# Changing an antibody Fv against a phosphopantetheine-binding protein

The target was a phosphopantetheine-binding protein from Streptomyces: MTSSMELITNALTETFGHEVEGIAPDRTLQDLELDSLASVEMALMLQEQTGIPLDDLTPETTIGELADRIDAARAGGAVVASVDRSA

The starting Fv, numbered sequentially along its heavy chain (HC) and light chain (LC), was: VH: QVQLVQSGGEVKKPGASVKVSCKASGYIFSNYMISWVRQAPGQGLEWMGWIHPRFGIINYEQKFQGRVTMTTDTSTGTAYMELRSLTSDDTAVYYCARIRLEPLGGRYIVVMDVWGQGTTVTVSS VL: DIQLTQSPDSLAVSLGERATINCKSSQSLYDSDTKKNLLAWYQQKPGQPPKLLIYWADTRASGVPDRFSGSGSGTDFTLTISSLQAEDVAVYYCQQYYGSSFTFGGGTKVDIK

This is the structural model for those sequences.
């Protein structure tokens, strides 16, 4: 199972074009300059990859906080249903 | 069936606030963003912002930042839009719309696929 | 902000004839990752909310008749109604979802001549 920090780092570098050196647990979503839509897209991708619900994201939320939430939920066995695709 | 039902029309005085509700049914509310769009009499559509109910991520159009608050109540499947410090220029029909999010090639389809019936807000002295 | 300019403001077309509506963007709406243009078209009939017609500039939404088609790329887009029907009397809006703010064109009113 890929670590939560690794999943977040891969999303930021591979999908959103961030440099590895700019990615650290204390970086906030605002520090990464993700606009609101990119933040939603990142959150959707992480939920799909992990099955873990993500709630109440803010510009002040750090990468470390996201990783901690995912890790804690994985330890507790939480799972989120796939995105509803009804047309 | 997917449906958005909005609260009834309102008449307000300048300086007051209005809060419009949008009750969703027929889908998993927290999986879709809700957009708010207004239309002044005889005018075109003006996007106000959107909110993602699960993530809590909000994007307000710059013109409305500071005057608008968008919230959701996931337990009832209801979105709210509050507009403060009303003037006569805020007289309009206010729509909520569901934003469809579907993955395609690393991006998501972001379109307003279901609309509420509209709420008429009239601001007059 | 990305501005959308529609033309004409209004047009009148005989039943069964072609109606053509243009939308010009202040910047490109082409997304190189998906190879799609992030533009949608909406129809608003009198007294009704808007209805989604087209997304990705050229893809019809579910249930939209095939007489509606979208085309264009980059900054210049077109909505075509190949054979106008009475129920097509409406105002048509383009909308971009490329930027962080969504914006609409000013609308094009289509009437029967």
């Amino acid at each position: 199972m890929t670590s939560s920090m690794e999943l977040i780092t891969n999303a930021l570098t591979e999908t959103f074009g961030h440099e590895v050196e700019g990615i650290a647990p204390d970086r906030t979503l605002q520090d990464l300059e993700l606009d609101s839509l990119a933040s939603v897209e990142m959150a959707l991708m992480l939920q799909e990859q992990t099955g873990i619900p993500l709630d109440d994201l803010t510009p002040e939320t750090t990468i470390g906080e996201l990783a901690d939430r995912i890790d804690a939920a994985r330890a507790g066995g939480a799972v989120v249903a796939s995105v509803d695709r009804s047309a | 069936q997917v449906q958005l039902v909005q609260s009834g029309g309102e008449v307000k005085k300048p300086g007051a606030s209005v809060k419009v509700s949008c009750k969703a049914s027929g889908y998993i509310f927290s999986n879709y963003m809700i957009s708010w769009v207004r239309q002044a009499p005889g005018q075109g559509l003006e996007w106000m912002g959107w909110i993602h109910p699960r993530f809590g991520i909000i994007n307000y159009e710059q013109k409305f930042q500071g005057r608008v608050t968008m919230t959701t109540d996931t337990s009832t499947g209801t979105a709210y839009m509050e507009l403060r410090s009303l003037t006569s220029d805020d007289t309009a029909v206010y729509y909520c719309a569901r934003i469809r999010l579907e993955p395609l090639g690393g991006r998501y389809i972001v379109v307003m696929d279901v609309w509420g019936q509209g709420t008429t807000v009239t601001v007059s002295s | 902000d990305i501005q959308l300019t529609q033309s004409p403001d209004s047009l009148a077309v005989s039943l069964g004839e072609r109606a053509t509506i243009n939308c010009k963007s202040s910047q490109s709406l082409y997304d190189s990752d998906t190879k799609k243009n992030l533009l949608a078209w909406y129809q608003q009939k009198p007294g009704q909310p808007p209805k989604l017609l087209i997304y990705w500039a050229d893809t019809r939404a579910s249930g939209v008749p095939d007489r509606f088609s979208g085309s264009g790329s980059g900054t210049d887009f077109t909505l075509t109604i190949s054979s106008l029907q009475a129920e097509d009397v409406a105002v048509y809006y383009c909308q971009q979802y490329y930027g962080s703010s969504f914006t609409f064109g000013g609308g094009t009113k289509v009437d029967i001549k």

Nothing here was measured in an experiment; all structures and binding effects are computational predictions.

## The heavy-chain loops

The first mutant, HC I28L, changed a CDR-H1 isoleucine that only grazed the target's Asp84. Against the baseline (the best design so far, here the starting Fv), it was predicted to tie on binding and was not kept. Leu28 made no lasting contact with the target, suggesting that little depended on the shape of this side chain.

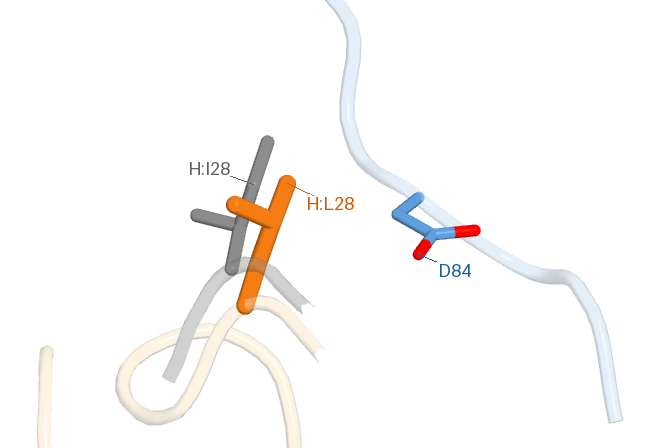
HC I28L is shown near target Asp84, with the old side chain in gray, the new one in orange and the target in blue. Throughout, dashed lines are the polar contacts of just the one model drawn; the text follows the consensus of the predictions, so the two can differ.

HC I57Y put an aromatic ring in CDR-H2, where Ile57 had rested against the target's Ser36, Ser39, Val40 and Leu57. The mutant was predicted to bind far less strongly and was dropped. Its bound position was too uncertain to reveal new contacts, but tyrosine may have been too bulky or polar for the space between the target's helix and loop.

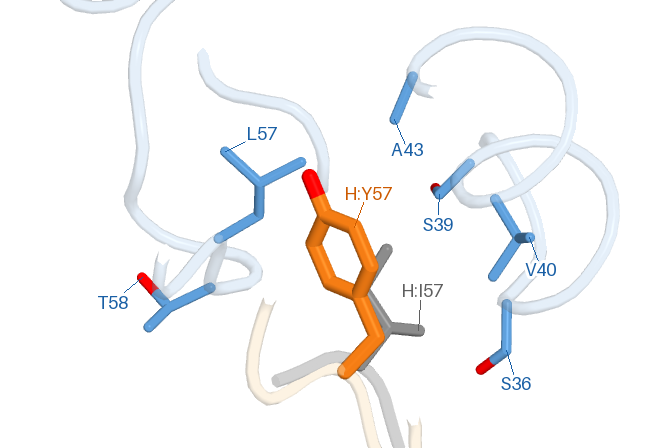
HC I57Y is laid onto the baseline's pose, beside target Ser36, Ser39, Val40 and Leu57.

HC Y32W enlarged a CDR-H1 tyrosine that had no consistent contact with the target. This mutant was expected to bind about as well as the baseline, so Tyr32 stayed. The tryptophan just brushed the target's Ser86, probably burying too little surface to matter.

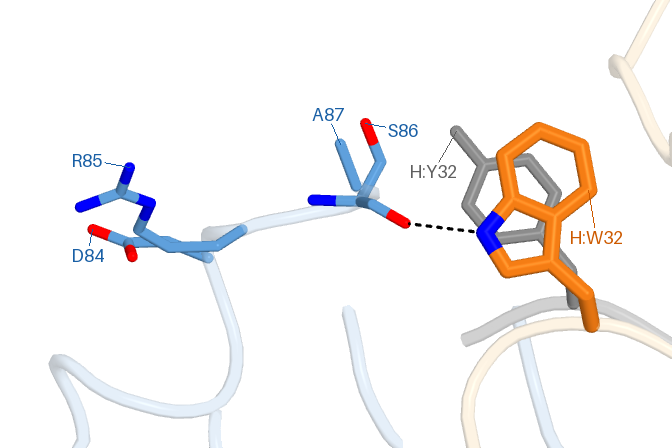
HC Y32W is shown with target Asp84, Arg85, Ser86 and Ala87.

In CDR-H3, HC Y108H replaced a tyrosine that lay against the target's Glu41 and Leu44. The prediction was a likely tie with the baseline, which stayed in place. His108 touched the same two residues, while HC Phe55 lost its packing against the target's Leu57. A smaller ring apparently covered this part of the helix well enough.

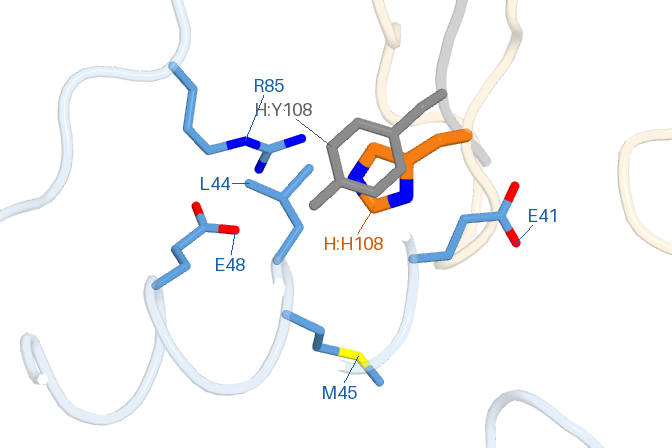
HC Y108H is shown beside target Glu41, Leu44, Met45 and Glu48.

HC F55R introduced a positive charge into CDR-H2. Phe55 had nestled among the target's Val40, Ala43, Leu44, Gln47, Leu54 and Leu57, with its backbone hydrogen-bonded to those of target Asp56 and Leu57. The mutant was computed to bind less strongly and was set aside. It could not be placed reliably on the target, but a flexible, charged side chain was plausibly a poor substitute for a flat ring in this largely hydrophobic pocket.

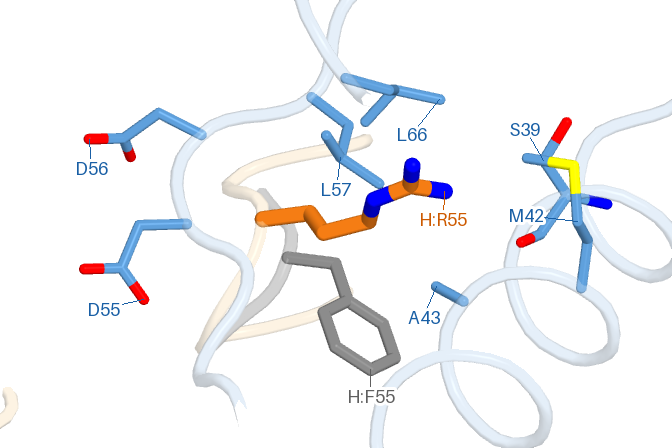
HC F55R is overlaid on the baseline's pose, near target Ala43, Asp55, Asp56 and Leu57.

HC Y108L returned to the tyrosine on the target's Glu41 and Leu44, this time removing the ring altogether. The mutant was expected to hold the target about as tightly as the baseline and was not carried forward. Leu108 kept both contacts, reached target Leu37 and Val40, and made a backbone hydrogen bond to Glu41. Since tyrosine, histidine and leucine fared alike, the position seemed tolerant, and touching more residues brought no evident benefit.

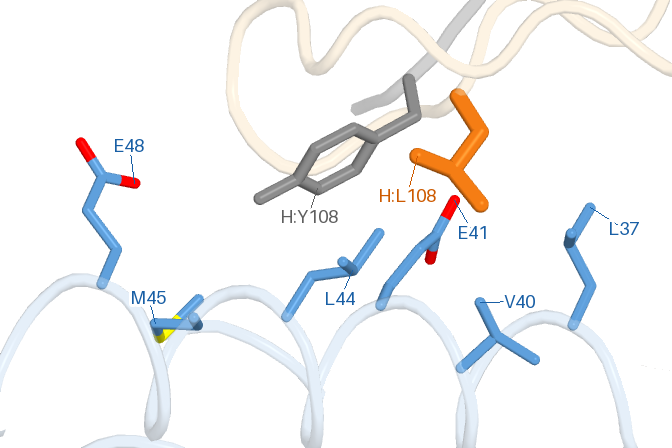
HC Y108L is shown with target Leu37, Val40, Glu41 and Leu44.

HC N31I swapped a polar CDR-H1 residue, which skimmed the target's Asp84, for a hydrophobic one. Against the baseline, it came out about level in predicted binding, and Asn31 stayed. Ile31 found no stable partner on the target. A hydrophobic side chain generally helps when it is buried, and this one probably sat too far toward the edge.

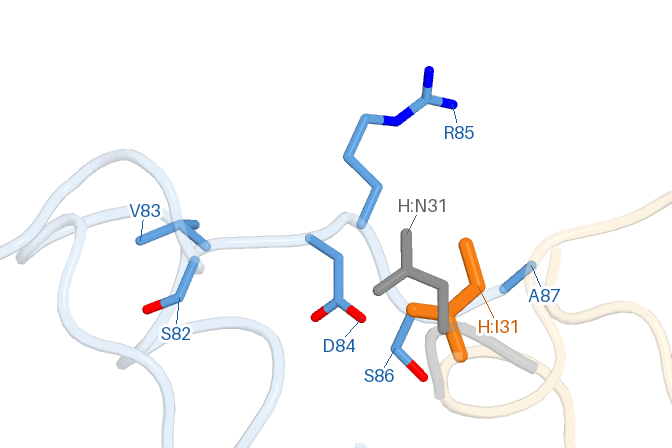
HC N31I is shown alongside the target stretch from Ser82 to Ala87.

## CDR-H2 and CDR-L3

HC I57L moved a branch point in the side chain that met the target's Ser36, Ser39, Val40 and Leu57. The mutant was predicted to bind more strongly and became the baseline. HC Leu57 let go of Ser36 but kept the other contacts. Nearby, HC Arg54 gained packing against target Leu54, and HC Asn59 lost its contact with target Ser36. Leucine has the same size and oily character as isoleucine but branches farther from the backbone, which may have let the loop settle more comfortably.

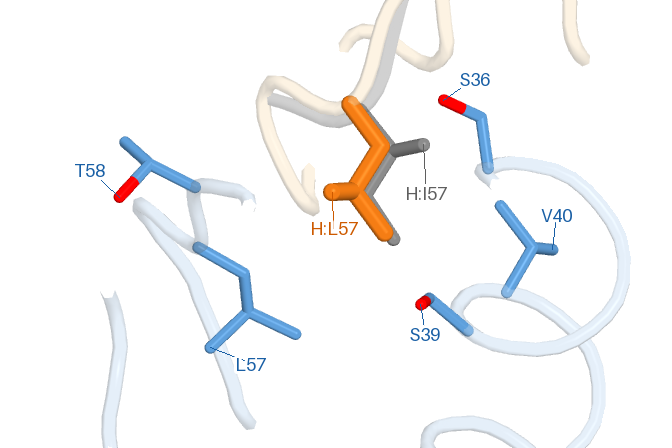
HC I57L is shown with target Ser36, Ser39, Val40, Leu57 and Thr58.

On that new baseline, LC F102L shrank a CDR-L3 phenylalanine that made no sustained contact with the target. The mutant was expected to bind less tightly than the baseline, so Phe102 was retained. No dependable bound structure emerged, and target contacts did not explain the loss. Residues at this end of CDR-L3 often pack against the heavy chain, so the ring may have supported the binding loops from beneath.

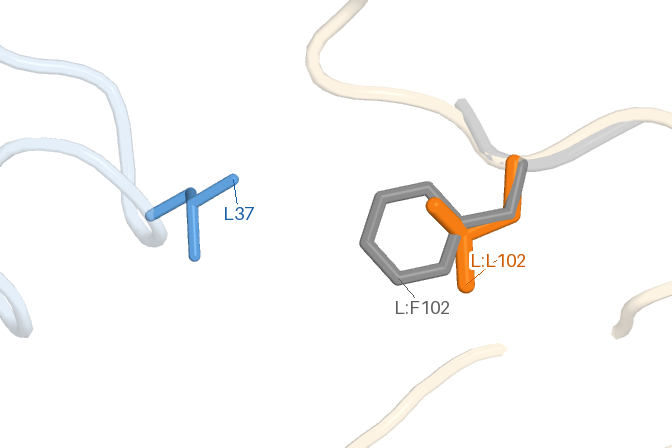
LC F102L is laid onto the baseline's pose, with target Leu37 drawn.

HC L57Q placed a polar amide where leucine had touched the target's Ser39, Val40 and Leu57. Against the baseline, it lost heavily on predicted binding and was discarded. Its contacts could not be assigned with confidence, though burying an amide without hydrogen-bond partners is usually costly. Together with the isoleucine, tyrosine and leucine results, this suggested a site suited to a medium-sized aliphatic side chain.

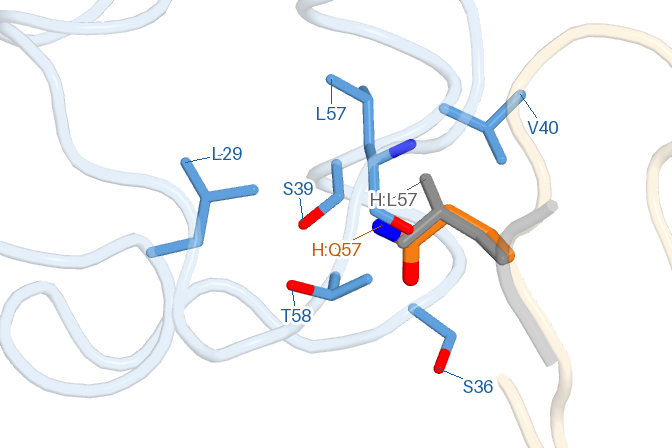
HC L57Q is shown among target Ser36, Ser39, Val40 and Leu57.

HC F55K put lysine in place of the ring that spanned the target's helix (Val40, Ala43, Leu44 and Gln47) and loop (Leu54 and Leu57). The mutant was predicted to bind much less strongly, and Phe55 stayed. As with arginine, the bound arrangement was uncertain. The likely costs were similar too: losing the ring's broad packing surface and drawing a charge out of water.

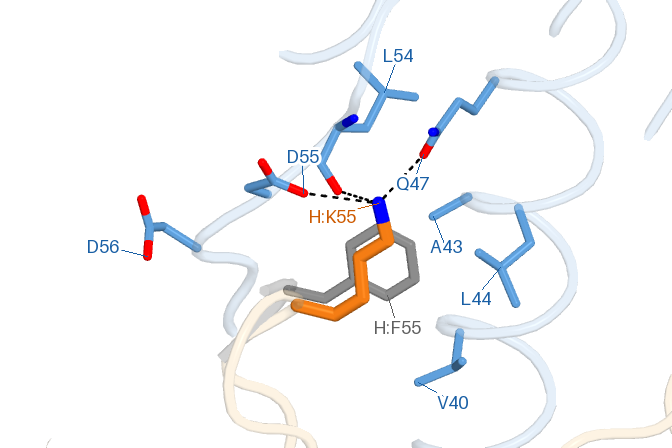
HC F55K is shown with target Val40, Ala43, Leu44, Gln47 and Leu54.

HC F55Y added a hydroxyl to the same ring, in its pocket between the target's helix and loop. This mutant was expected to bind far less tightly than the baseline and was rejected. It gave no trustworthy picture of its contacts, but the pocket may have offered neither room nor a partner for the hydroxyl. All three replacements for Phe55 carried a polar or charged tip, and being aromatic did not appear to be enough.

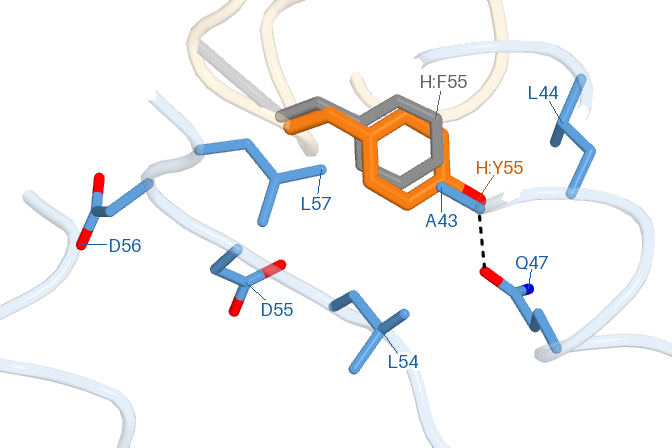
HC F55Y is shown with target Ala43, Leu44, Gln47, Leu54 and Leu57.

Next door, HC R54V replaced an arginine that leaned on the target's Leu54 and Asp55 and shared a backbone-to-backbone hydrogen bond with its Asp56. The mutant was computed to bind more strongly, so the change joined HC I57L in the baseline. Val54 kept the Asp55 contact and the hydrogen bond but no longer reached target Leu54. Arginine had formed no salt bridge with either aspartate, so its charge may have contributed little. A short, beta-branched valine perhaps steadied the backbone pairing, with less flexibility to lose on binding.

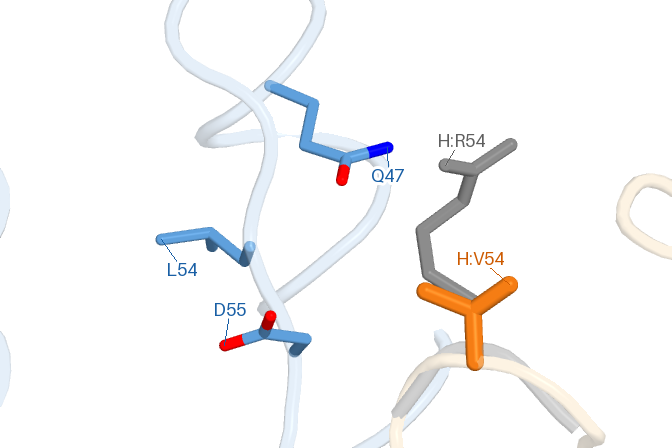
HC R54V is shown beside target Gln47, Leu54 and Asp55.

## CDR-H3 and CDR-L3

HC R100P put proline into CDR-H3, replacing an arginine with no persistent target contact. Against the baseline, it was predicted to lose by a wide margin, and Arg100 was kept. The mutant's placement was unreliable, and there was no direct contact whose loss could explain the result. Proline restricts the backbone and removes its amide hydrogen, so it may have distorted the loop carrying HC Leu101, Arg107 and Tyr108.

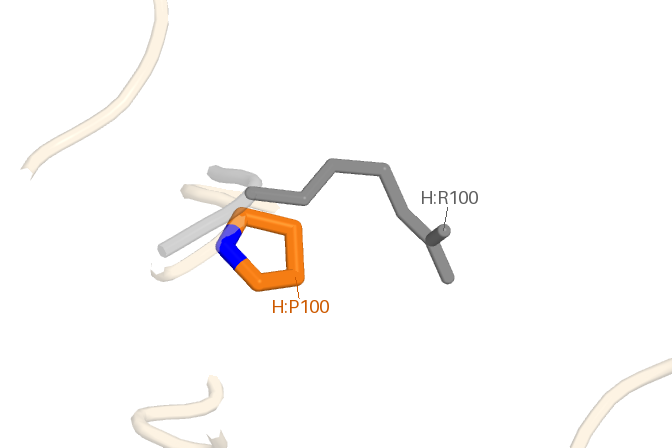
HC R100P is shown with no target residue near enough to draw.

LC Y97L exchanged a CDR-L3 tyrosine, also without a regular target contact, for leucine. The mutant was expected to bind more tightly than the baseline, and the change was kept. Leu97 did not engage the target either, but the heavy chain's contacts shifted. HC Leu101 gained target Val40, while HC Val110 lost target Leu37, HC Arg107 stopped packing against target Glu41, and HC Phe55 lost its backbone hydrogen bond to target Asp56. These shifts did not readily explain the gain, which may have come indirectly from how the loops sat together.

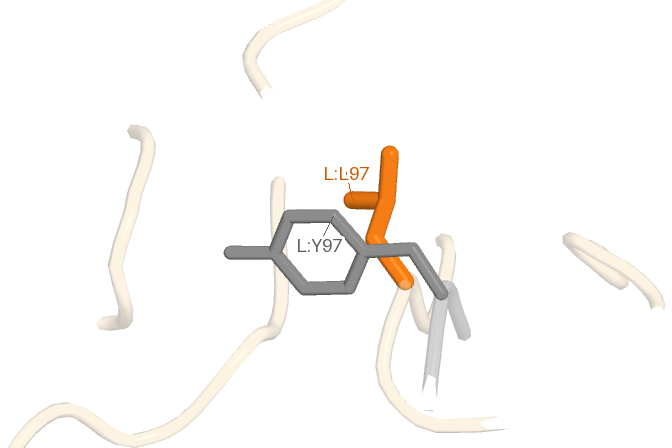
LC Y97L is shown with no target residue within drawing range.

## The whole interface

The best design carried HC R54V, HC I57L and LC Y97L: VH: QVQLVQSGGEVKKPGASVKVSCKASGYIFSNYMISWVRQAPGQGLEWMGWIHPVFGLINYEQKFQGRVTMTTDTSTGTAYMELRSLTSDDTAVYYCARIRLEPLGGRYIVVMDVWGQGTTVTVSS VL: DIQLTQSPDSLAVSLGERATINCKSSQSLYDSDTKKNLLAWYQQKPGQPPKLLIYWADTRASGVPDRFSGSGSGTDFTLTISSLQAEDVAVYYCQQLYGSSFTFGGGTKVDIK

It was predicted to bind far more strongly than the starting Fv, and its interface was modelled with confidence.

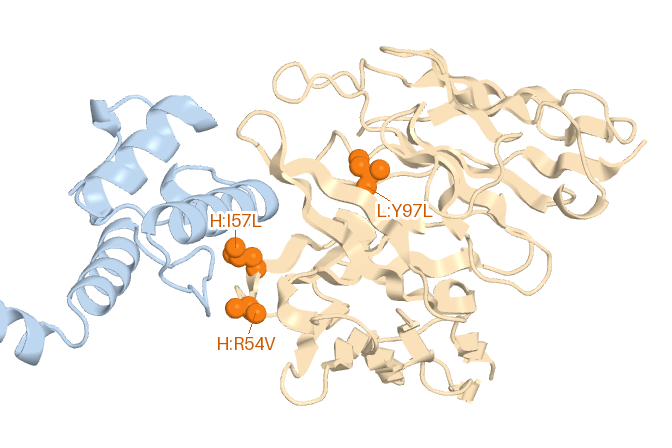
The final complex is shown with the target in pale blue, the Fv in pale orange and the changed side chains as orange spheres.

The predictions favored a binder that covered the target's helical face around Val40 and Leu44, along with the adjoining loop from Leu54 to Thr58. CDR-H2 supplied the core, with phenylalanine at HC 55, leucine at HC 57 and a compact valine at HC 54. Its backbone hydrogen-bonded to the target's Ser36, Asp56 and Leu57. HC Met33, Trp50, His52 and Leu101 gathered around target Val40, and HC Arg107 kept a salt bridge to target Glu41, though none of these was varied.

HC 108 accepted tyrosine, histidine or leucine, and the changes at HC 28, 31 and 32 made little predicted difference. Away from direct contact, the predictions preferred leucine at LC 97 and phenylalanine at LC 102. They argued against charged or hydroxyl-bearing side chains at HC 55, bulky or polar ones at HC 57, and proline at HC 100.